A helical minibinder against a death domain-containing protein

The target was a death domain-containing protein from Percomorphaceae, possibly a single domain of it: MSTDVPAVPPRPNGDDCRLPDSVLQNVPSDRELSRLASRLGAEWEMVLLDLGVSAEALYRCRSDHSLNTQAAALASLVLWRRSEGRKATLGRLLRSLEAAGVHPSVLEDAVMC

The starting binder had 63 residues: QEEEEKEELERKIRDLINFMKYLAYLIRMFKKRGKKKNIKFLRVLIKLYKSAIKKLKELLKQQ

The two are predicted to dock like this:
């Protein structure tokens, strides 16, 4: 058996992602971000900080949506997408989700369902 | 006019205190999770908190 399976020690959960590379290069749509926001739990602030959204921006999104964590998370994701443009890919998003301990199925379900 | 300036200062103080509470919450959350990759975010958050303390002291002197 070769050490090529897996070729490099995979990041946690990275090997479980079923989204093809061609899809991971896409920028997520409003629908996909909304569905992701509905599925994120307590990890959403850690995810967004890893994506590069500032603590001030998160504070504003949370203040604007103080009773609705989903809405705050969605607003923050939309801000991230706007600030990054074409670099705001599903692949980039997947890496930050995995870093925060979010299983790849959360993003897969937001994209596929 | 003078009343509007006083209200604006009070609003800035309240907003800064609330932001500081949020920073403290984030710091506690990152400490609780304990991962080494979070240490650089924790350092940034603590630096922001210290900067906010200095700004708060400045605003309180204007009262």
């Amino acid at each position: 058996m070769s050490t090529d399976v897996p070729a490099v020690p995979p990041r946690p959960n990275g090997d479980d992602c079923r989204l093809p590379d061609s899809v991971l290069q896409n920028v997520p749509s409003d629908r996909e971000l909304s569905r992701l926001a509905s599925r994120l739990g307590a990890e959403w602030e850690m995810v967004l900080l890893d994506l590069g959204v500032s603590a001030e921006a998160l504070y504003r999104c949370r203040s604007d949506h103080s009773l609705n964590t989903q809405a705050a998370a969605l607003a923050s994701l939309v801000l991230w997408r706007r600030s990054e443009g074409r670099k705001a890919t599903l692949g980039r998003l997947l890496r930050s989700l995995e870093a925060a301990g979010v299983h790849p199925s959360v993003l897969e379900d937001a994209v596929m369902c | 006019q003078e009343e509007e300036e006083k209200e604006e200062l009070e609003r800035k103080i309240r907003d800064l205190i609330n932001f500081m509470k949020y920073l403290a919450y984030l710091i506690r959350m990152f400490k609780k999770r304990g991962k080494k990759k979070n240490i650089k975010f924790l350092r940034v958050l603590i630096k922001l908190y210290k900067s906010a303390i200095k700004k708060l002291k400045e605003l309180l002197k204007q009262q």

All structures described here were models, and all binding outcomes were computed from them rather than measured.

The site lay mostly on the target's helices. It combined the acidic E45, D50 and E56 with the nonpolar M46, L49, A55, L58 and A99, the aromatic Y59 and the basic R62. The binder's first helix ran across it, with D15, N18 and F19 at target Y59, then Y22, Y25 and L26 around target E45, and F30 and R33 at target M46. Its second helix contributed K37, N38 and F41. Each variant was made from the best design so far, the parent, and its edits were carried forward only if it ranked better.

The first edit, K37S, shortened a binder lysine that lay against target A99 and hydrogen-bonded to its backbone. Computed binding was essentially unchanged. The serine made no lasting contact, and binder D15 lost its hydrogen bond to target Y59, which suggested that neither interaction mattered much in this design.

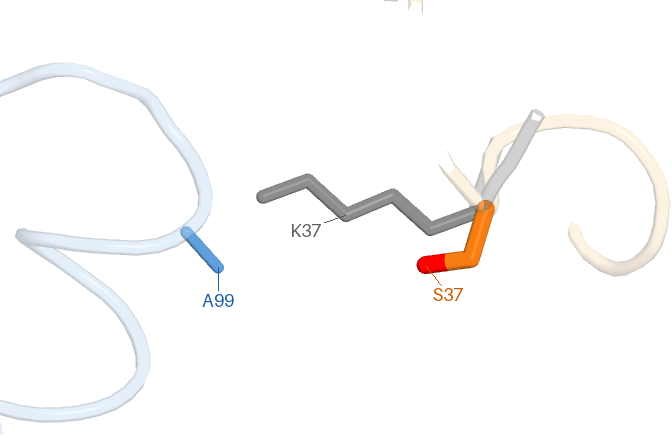
K37S is shown beside target A99, with the old side chain gray, the new one orange and the target residue blue. These views use one predicted model apiece and draw its polar contacts as dashes; the description keeps to bonds found in a majority of the models.

D15P, F19R and L23Y changed the first helix together. Binder D15 had a hydrogen bond to target Y59 and a salt bridge to target R60, F19 rested on target E56 and Y59, and L23 grazed target A55. Predicted affinity fell sharply. The variant could not be placed reliably on the target. Proline may have disturbed the helix, and arginine may have been a poor substitute for an aromatic ring, but the effects could not be separated.

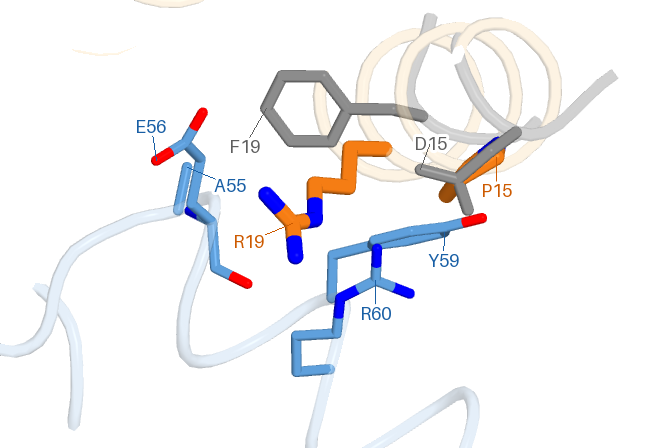
F19R and D15P are shown with target A55, E56, Y59 and R60, the variant superimposed on the parent's pose.

The next variant combined K32R, N38W and F41I. Binder K32 had no stable partner on the target, while in the second helix N38 touched target M46 and F41 lay on target L49 and D50. The modelled interface improved, and this variant became the parent. The new W38 met target L49, whereas R32 and I41 made no steady contact. Binder M29 now reached target M46, R33 formed a salt bridge with target E43, and Y49 hydrogen-bonded to target E56, although binder N18 and K37 lost their packing. A large indole plausibly suited the nonpolar patch, but no single edit could be credited.

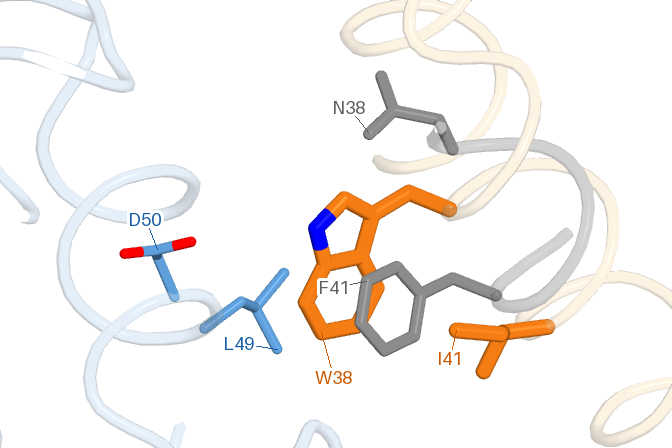
N38W and F41I are shown with target L49 and D50, the old binder superimposed on the new pose.

K12N, Y25F and S51A followed. Of the old residues only Y25 engaged the target, lying against target E45 and hydrogen-bonding to it. The variant ranked far worse. F25 merely brushed target E45 and R62, and the salt bridge from binder R33 to target E43 disappeared. Phenylalanine lacks the hydroxyl that donates a hydrogen bond to a carboxylate, so Y25F was the likeliest cause, though the other edits may have contributed.

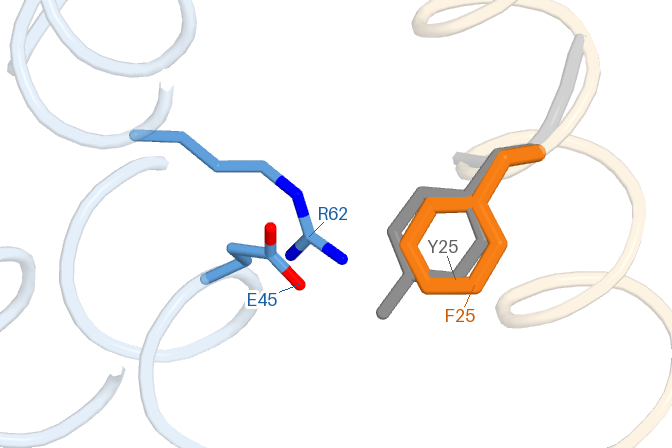
Y25F is shown with target E45 and R62.

I39A trimmed a second-helix residue that had no regular contact with the target. Computed binding went down. The alanine made no contact either, while binder Y25 lost its packing against target E45 and W38 gained contact with target D50. The isoleucine may have supported the binder's own fold, but the contacts gave no direct explanation.

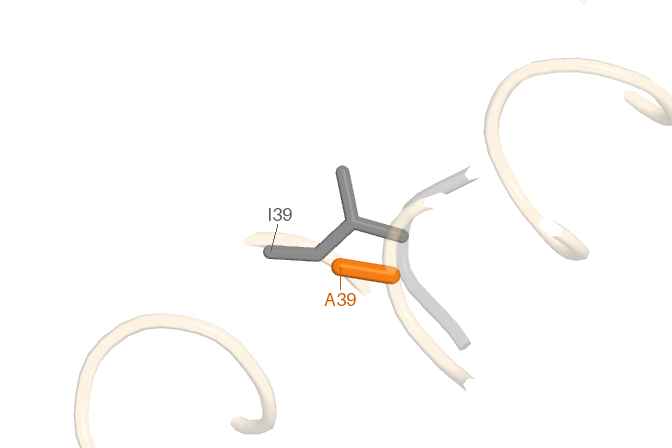
I39A is shown, with no target residue near enough to draw.

I46K placed a charge at another second-helix position that did not engage the target. The variant was predicted to bind more tightly, and the edit was kept. K46 itself stayed out of contact, but binder Y49 now packed against target E56, and the salt bridge from binder R33 to target E43 was lost. Added positive charge might have suited the acidic site at a distance, or the helix might have settled differently.

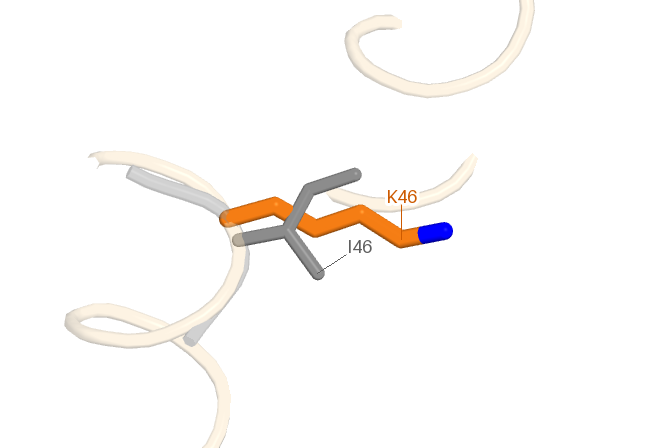
I46K is shown, with no target residue within drawing range.

F19L replaced a binder ring that rested on target A55, E56 and Y59. The modelled interface deteriorated severely. Leucine still touched target E56 and Y59 but no longer reached A55. Binder D15 also lost its hydrogen bond to target Y59, and binder Y49 its packing on target E56. This single edit suggested that nonpolar character was not enough here, and that the ring's size and flat shape mattered.

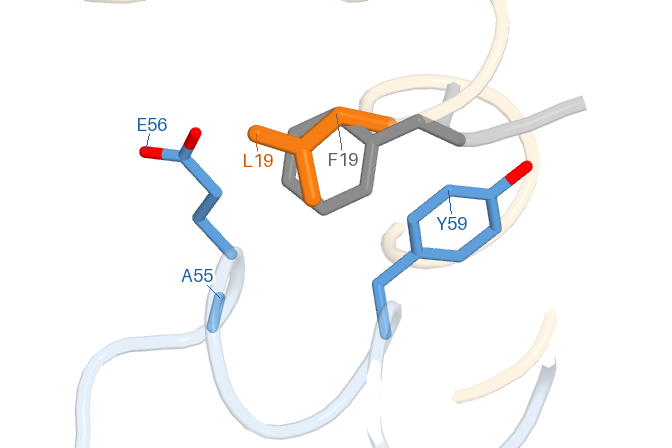
F19L is shown with target A55, E56 and Y59.

Y22F, L45K and Y49T were made together. Binder Y22 hydrogen-bonded to target E45 and lay among target E45, L58, Y59 and R62. Binder L45 lightly touched target A55 and E56, and Y49 both packed against and hydrogen-bonded to that glutamate. Predicted affinity held about level, so the parent stayed. F22 lost target E45 but kept the other partners, T49 made no contact, and K45 lay on target A55 and E56, forming a salt bridge with the latter. Either the lost hydrogen bonds were worth little or the new ion pair made up for them.

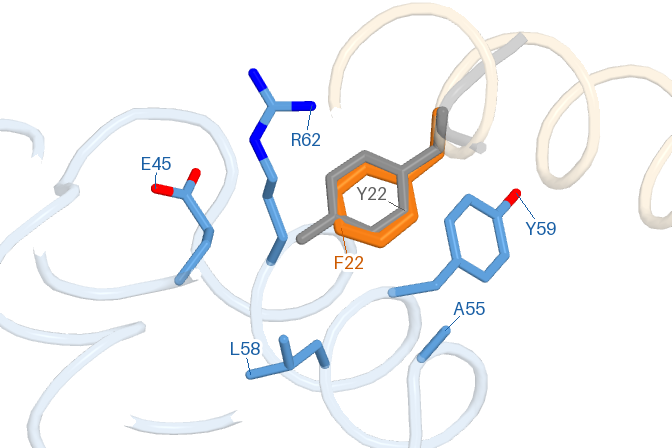
Y22F is shown with target E45, A55, L58, Y59 and R62.

Another variant carried N18I, M29K and K35M. Binder N18 had grazed target Y59, M29 had rested on target M46, and K35, in the loop between the helices, had skimmed target M46 and A99. It ranked worse. Yet all the new residues made contacts: I18 with target Y59, M35 with target M46, and K29 with target A42, including its backbone, and through a salt bridge with target E45. Meanwhile binder Y22 and Y25 both lost their packing on that glutamate. The lysine may have competed with the tyrosines, although its effect was not isolated.

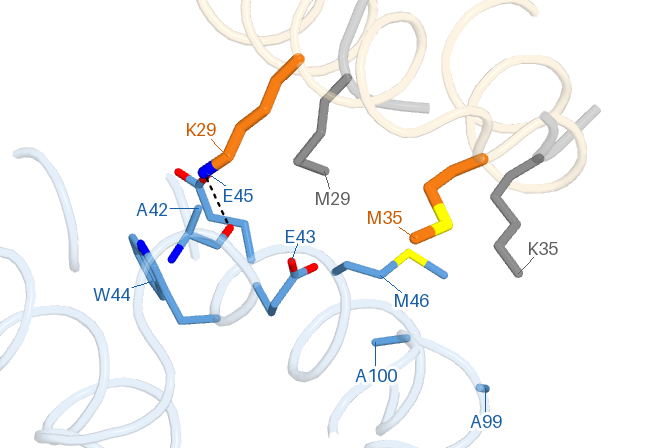
M29K and K35M are shown with target A42, E43, W44, E45, M46, A99 and A100.

D15I, Y22N and R33I spanned the first helix. Binder D15 had hydrogen-bonded to target Y59, Y22 had sat among target E45, L58, Y59 and R62, and R33 had leaned on target M46. Computed binding dropped steeply, and the model gave no trustworthy arrangement of the complex. Since a variant with phenylalanine at binder position 22 had been tolerated, losing the ring was a reasonable suspect, alongside the two other edits.

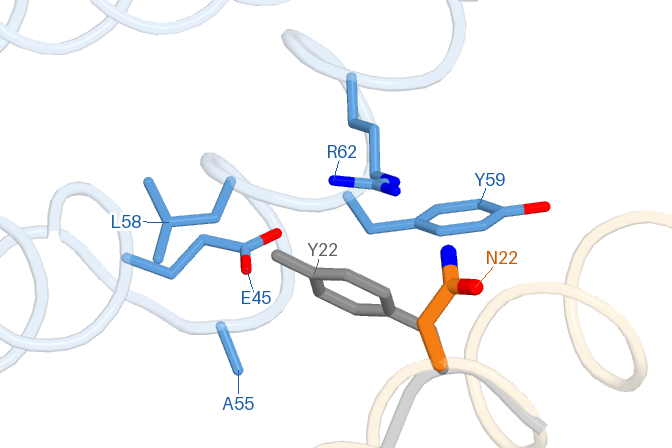
Y22N is shown with target E45, A55, L58, Y59 and R62, the variant overlaid on the parent's pose.

L45A shortened the binder leucine at the fringe of target A55 and E56. The variant was predicted to bind more weakly. Alanine did not reach the target, and no other contact changed. Even light cover from a longer side chain appeared useful here, consistent with the earlier variant that had accommodated lysine.

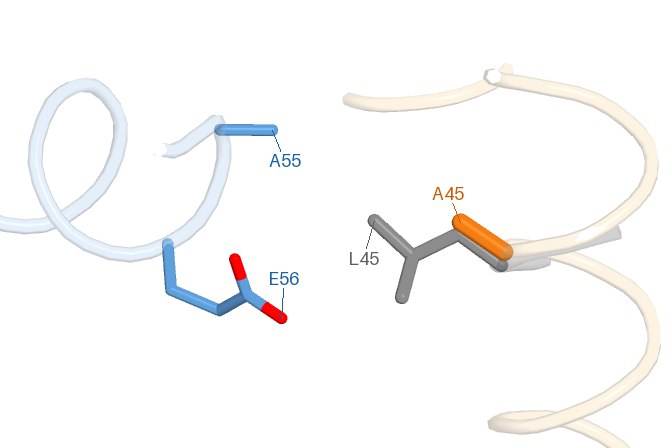
L45A is shown with target A55 and E56.

K35R kept the charge of the binder loop residue that skimmed target M46 and A99. Predicted affinity fell. Arginine packed against target M46 and hydrogen-bonded to the backbone of target A100, and binder R33 regained its salt bridge to target E43. However, binder M29 came off target M46, and Y25 lost its packing on target E45. The gains near the loop seemed to come at the expense of more valuable central contacts.

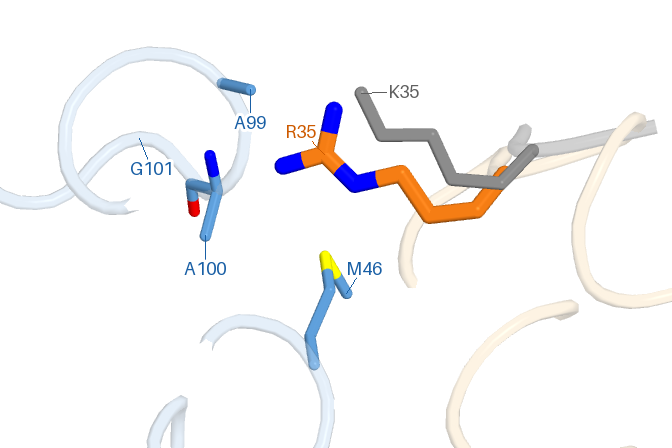
K35R is shown with target M46, A99, A100 and G101.

Y49Q replaced the binder tyrosine that lay against target E56 and hydrogen-bonded to it. Computed binding went up, making this variant the parent. Glutamine had no persistent target contact, and binder W38 left target L49. In exchange, binder M29 reached target E45, and K37 both packed against target A99 and hydrogen-bonded to its backbone. Removing the bulky ring may have let the binder seat better elsewhere.

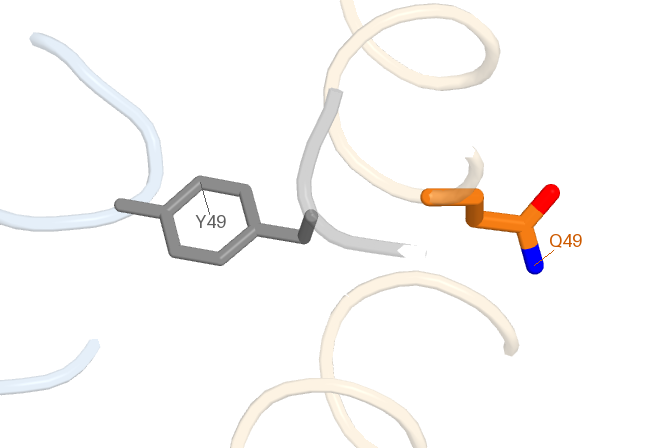
Y49Q is shown with the old binder overlaid on the new pose and no target residue near enough to draw.

Y25M exchanged a binder tyrosine that was packed against and hydrogen-bonded to target E45 for a flexible, nonpolar side chain. The variant was predicted to bind far more weakly. Methionine scarcely reached the glutamate, binder M29 lost it too, and binder L26 came away from target L49. Together with the variant containing Y25F, this pointed to a need for the tyrosine hydroxyl, held in place by a rigid ring.

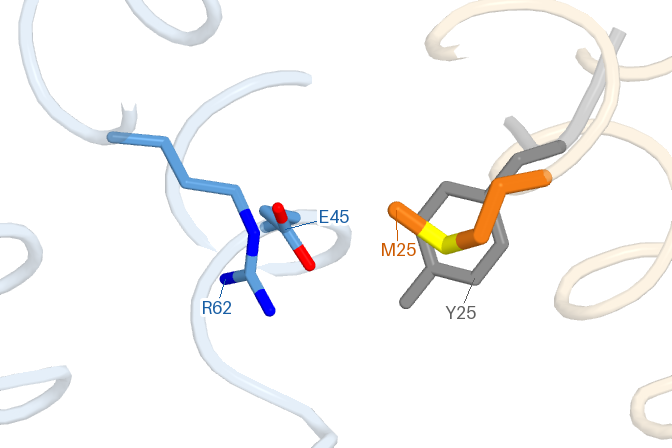
Y25M is shown with target E45 and R62.

M29E put an acid where the binder methionine lay across target E45 and M46. The modelled interface deteriorated. E29 found no stable partner, and binder K37 lost its hold on target A99, though binder R33 paired with target E43. Loss of nonpolar packing and repulsion from target E45 were both likely reasons.

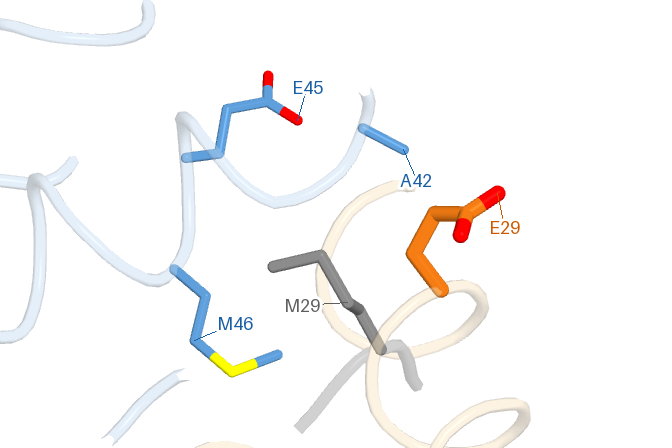
M29E is shown with target A42, E45 and M46.

E2N, K61A and Q62R altered residues near the binder's ends, none in steady contact with the target. The variant ranked worse. The new residues also stayed clear of the site, but packing shifted: binder D15, L26 and M29 lost contacts, while binder K35 and W38 gained them. The contacts did not reveal how these distant edits acted.

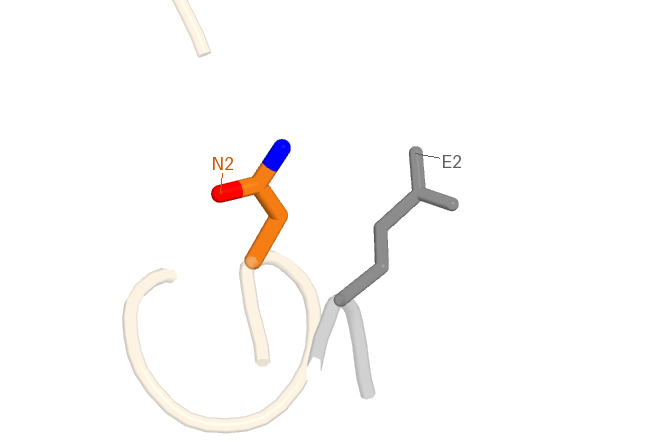
E2N is shown with the old binder superimposed on the new pose and no target residue within drawing range.

K12D, L16S and F30L came together in the first helix. Only F30 had engaged the site, covering target M46 and L49. Computed binding went down. L30 retained only target M46, and binder L26 also lost target L49, although binder Y25 gained a hydrogen bond to target R62. The smaller side chain probably covered the nonpolar patch less well, but the other edits could have weakened the helix or the charge match.

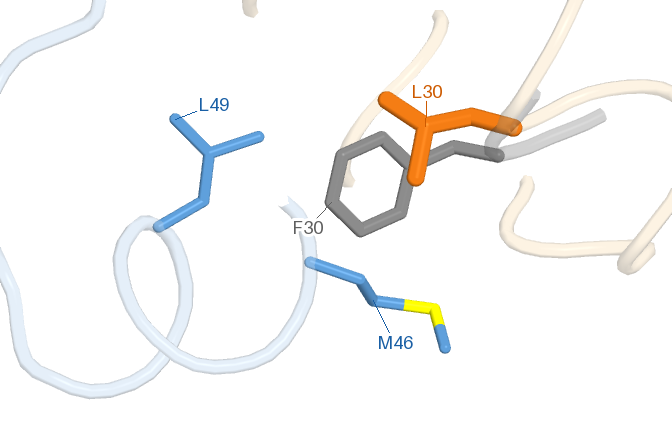
F30L is shown with target M46 and L49.

The best design carried K32R, N38W, F41I, I46K and Y49Q: QEEEEKEELERKIRDLINFMKYLAYLIRMFKRRGKKKWIKILRVLKKLQKSAIKKLKELLKQQ

It ranked far better than the start, and its interface was modelled with confidence. The first helix retained all its original contact residues. On the second, W38 now lay against target M46, D50 and A99, I41 against target L49 and D50, and L48 against target E56.

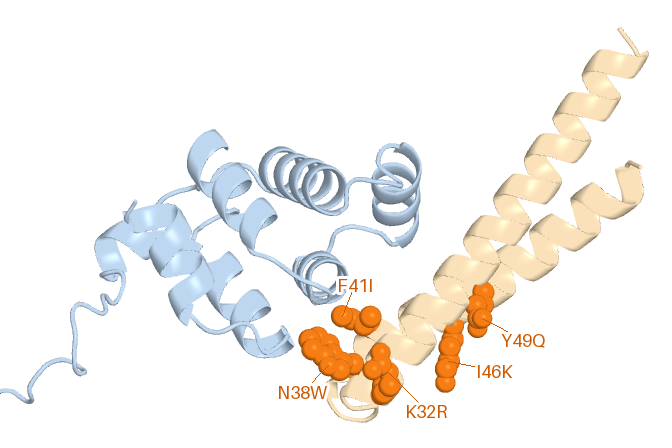
The whole final complex is shown with the target pale blue, the binder pale orange and the side chains that differ from the start as orange spheres.

The predictions favored a binder whose first helix carried the interface with aromatic side chains. They called for phenylalanine at position 19 over target A55, E56 and Y59, and tyrosine at 25 donating a hydrogen bond to target E45. Less certainly, because the evidence came from combined edits, they favored a ring at 22 against target L58, Y59 and R62, and another at 30 over target M46 and L49. Methionine suited binder position 29. On the second helix, the preferred design had tryptophan at 38 together with isoleucine at 41, side chains larger than alanine at 39 and 45, lysine at 46, and glutamine rather than tyrosine at 49. The predictions argued against shrinking the first helix's rings, placing either charge at binder position 29, or adding loop contacts at the cost of packing around target E45 and M46.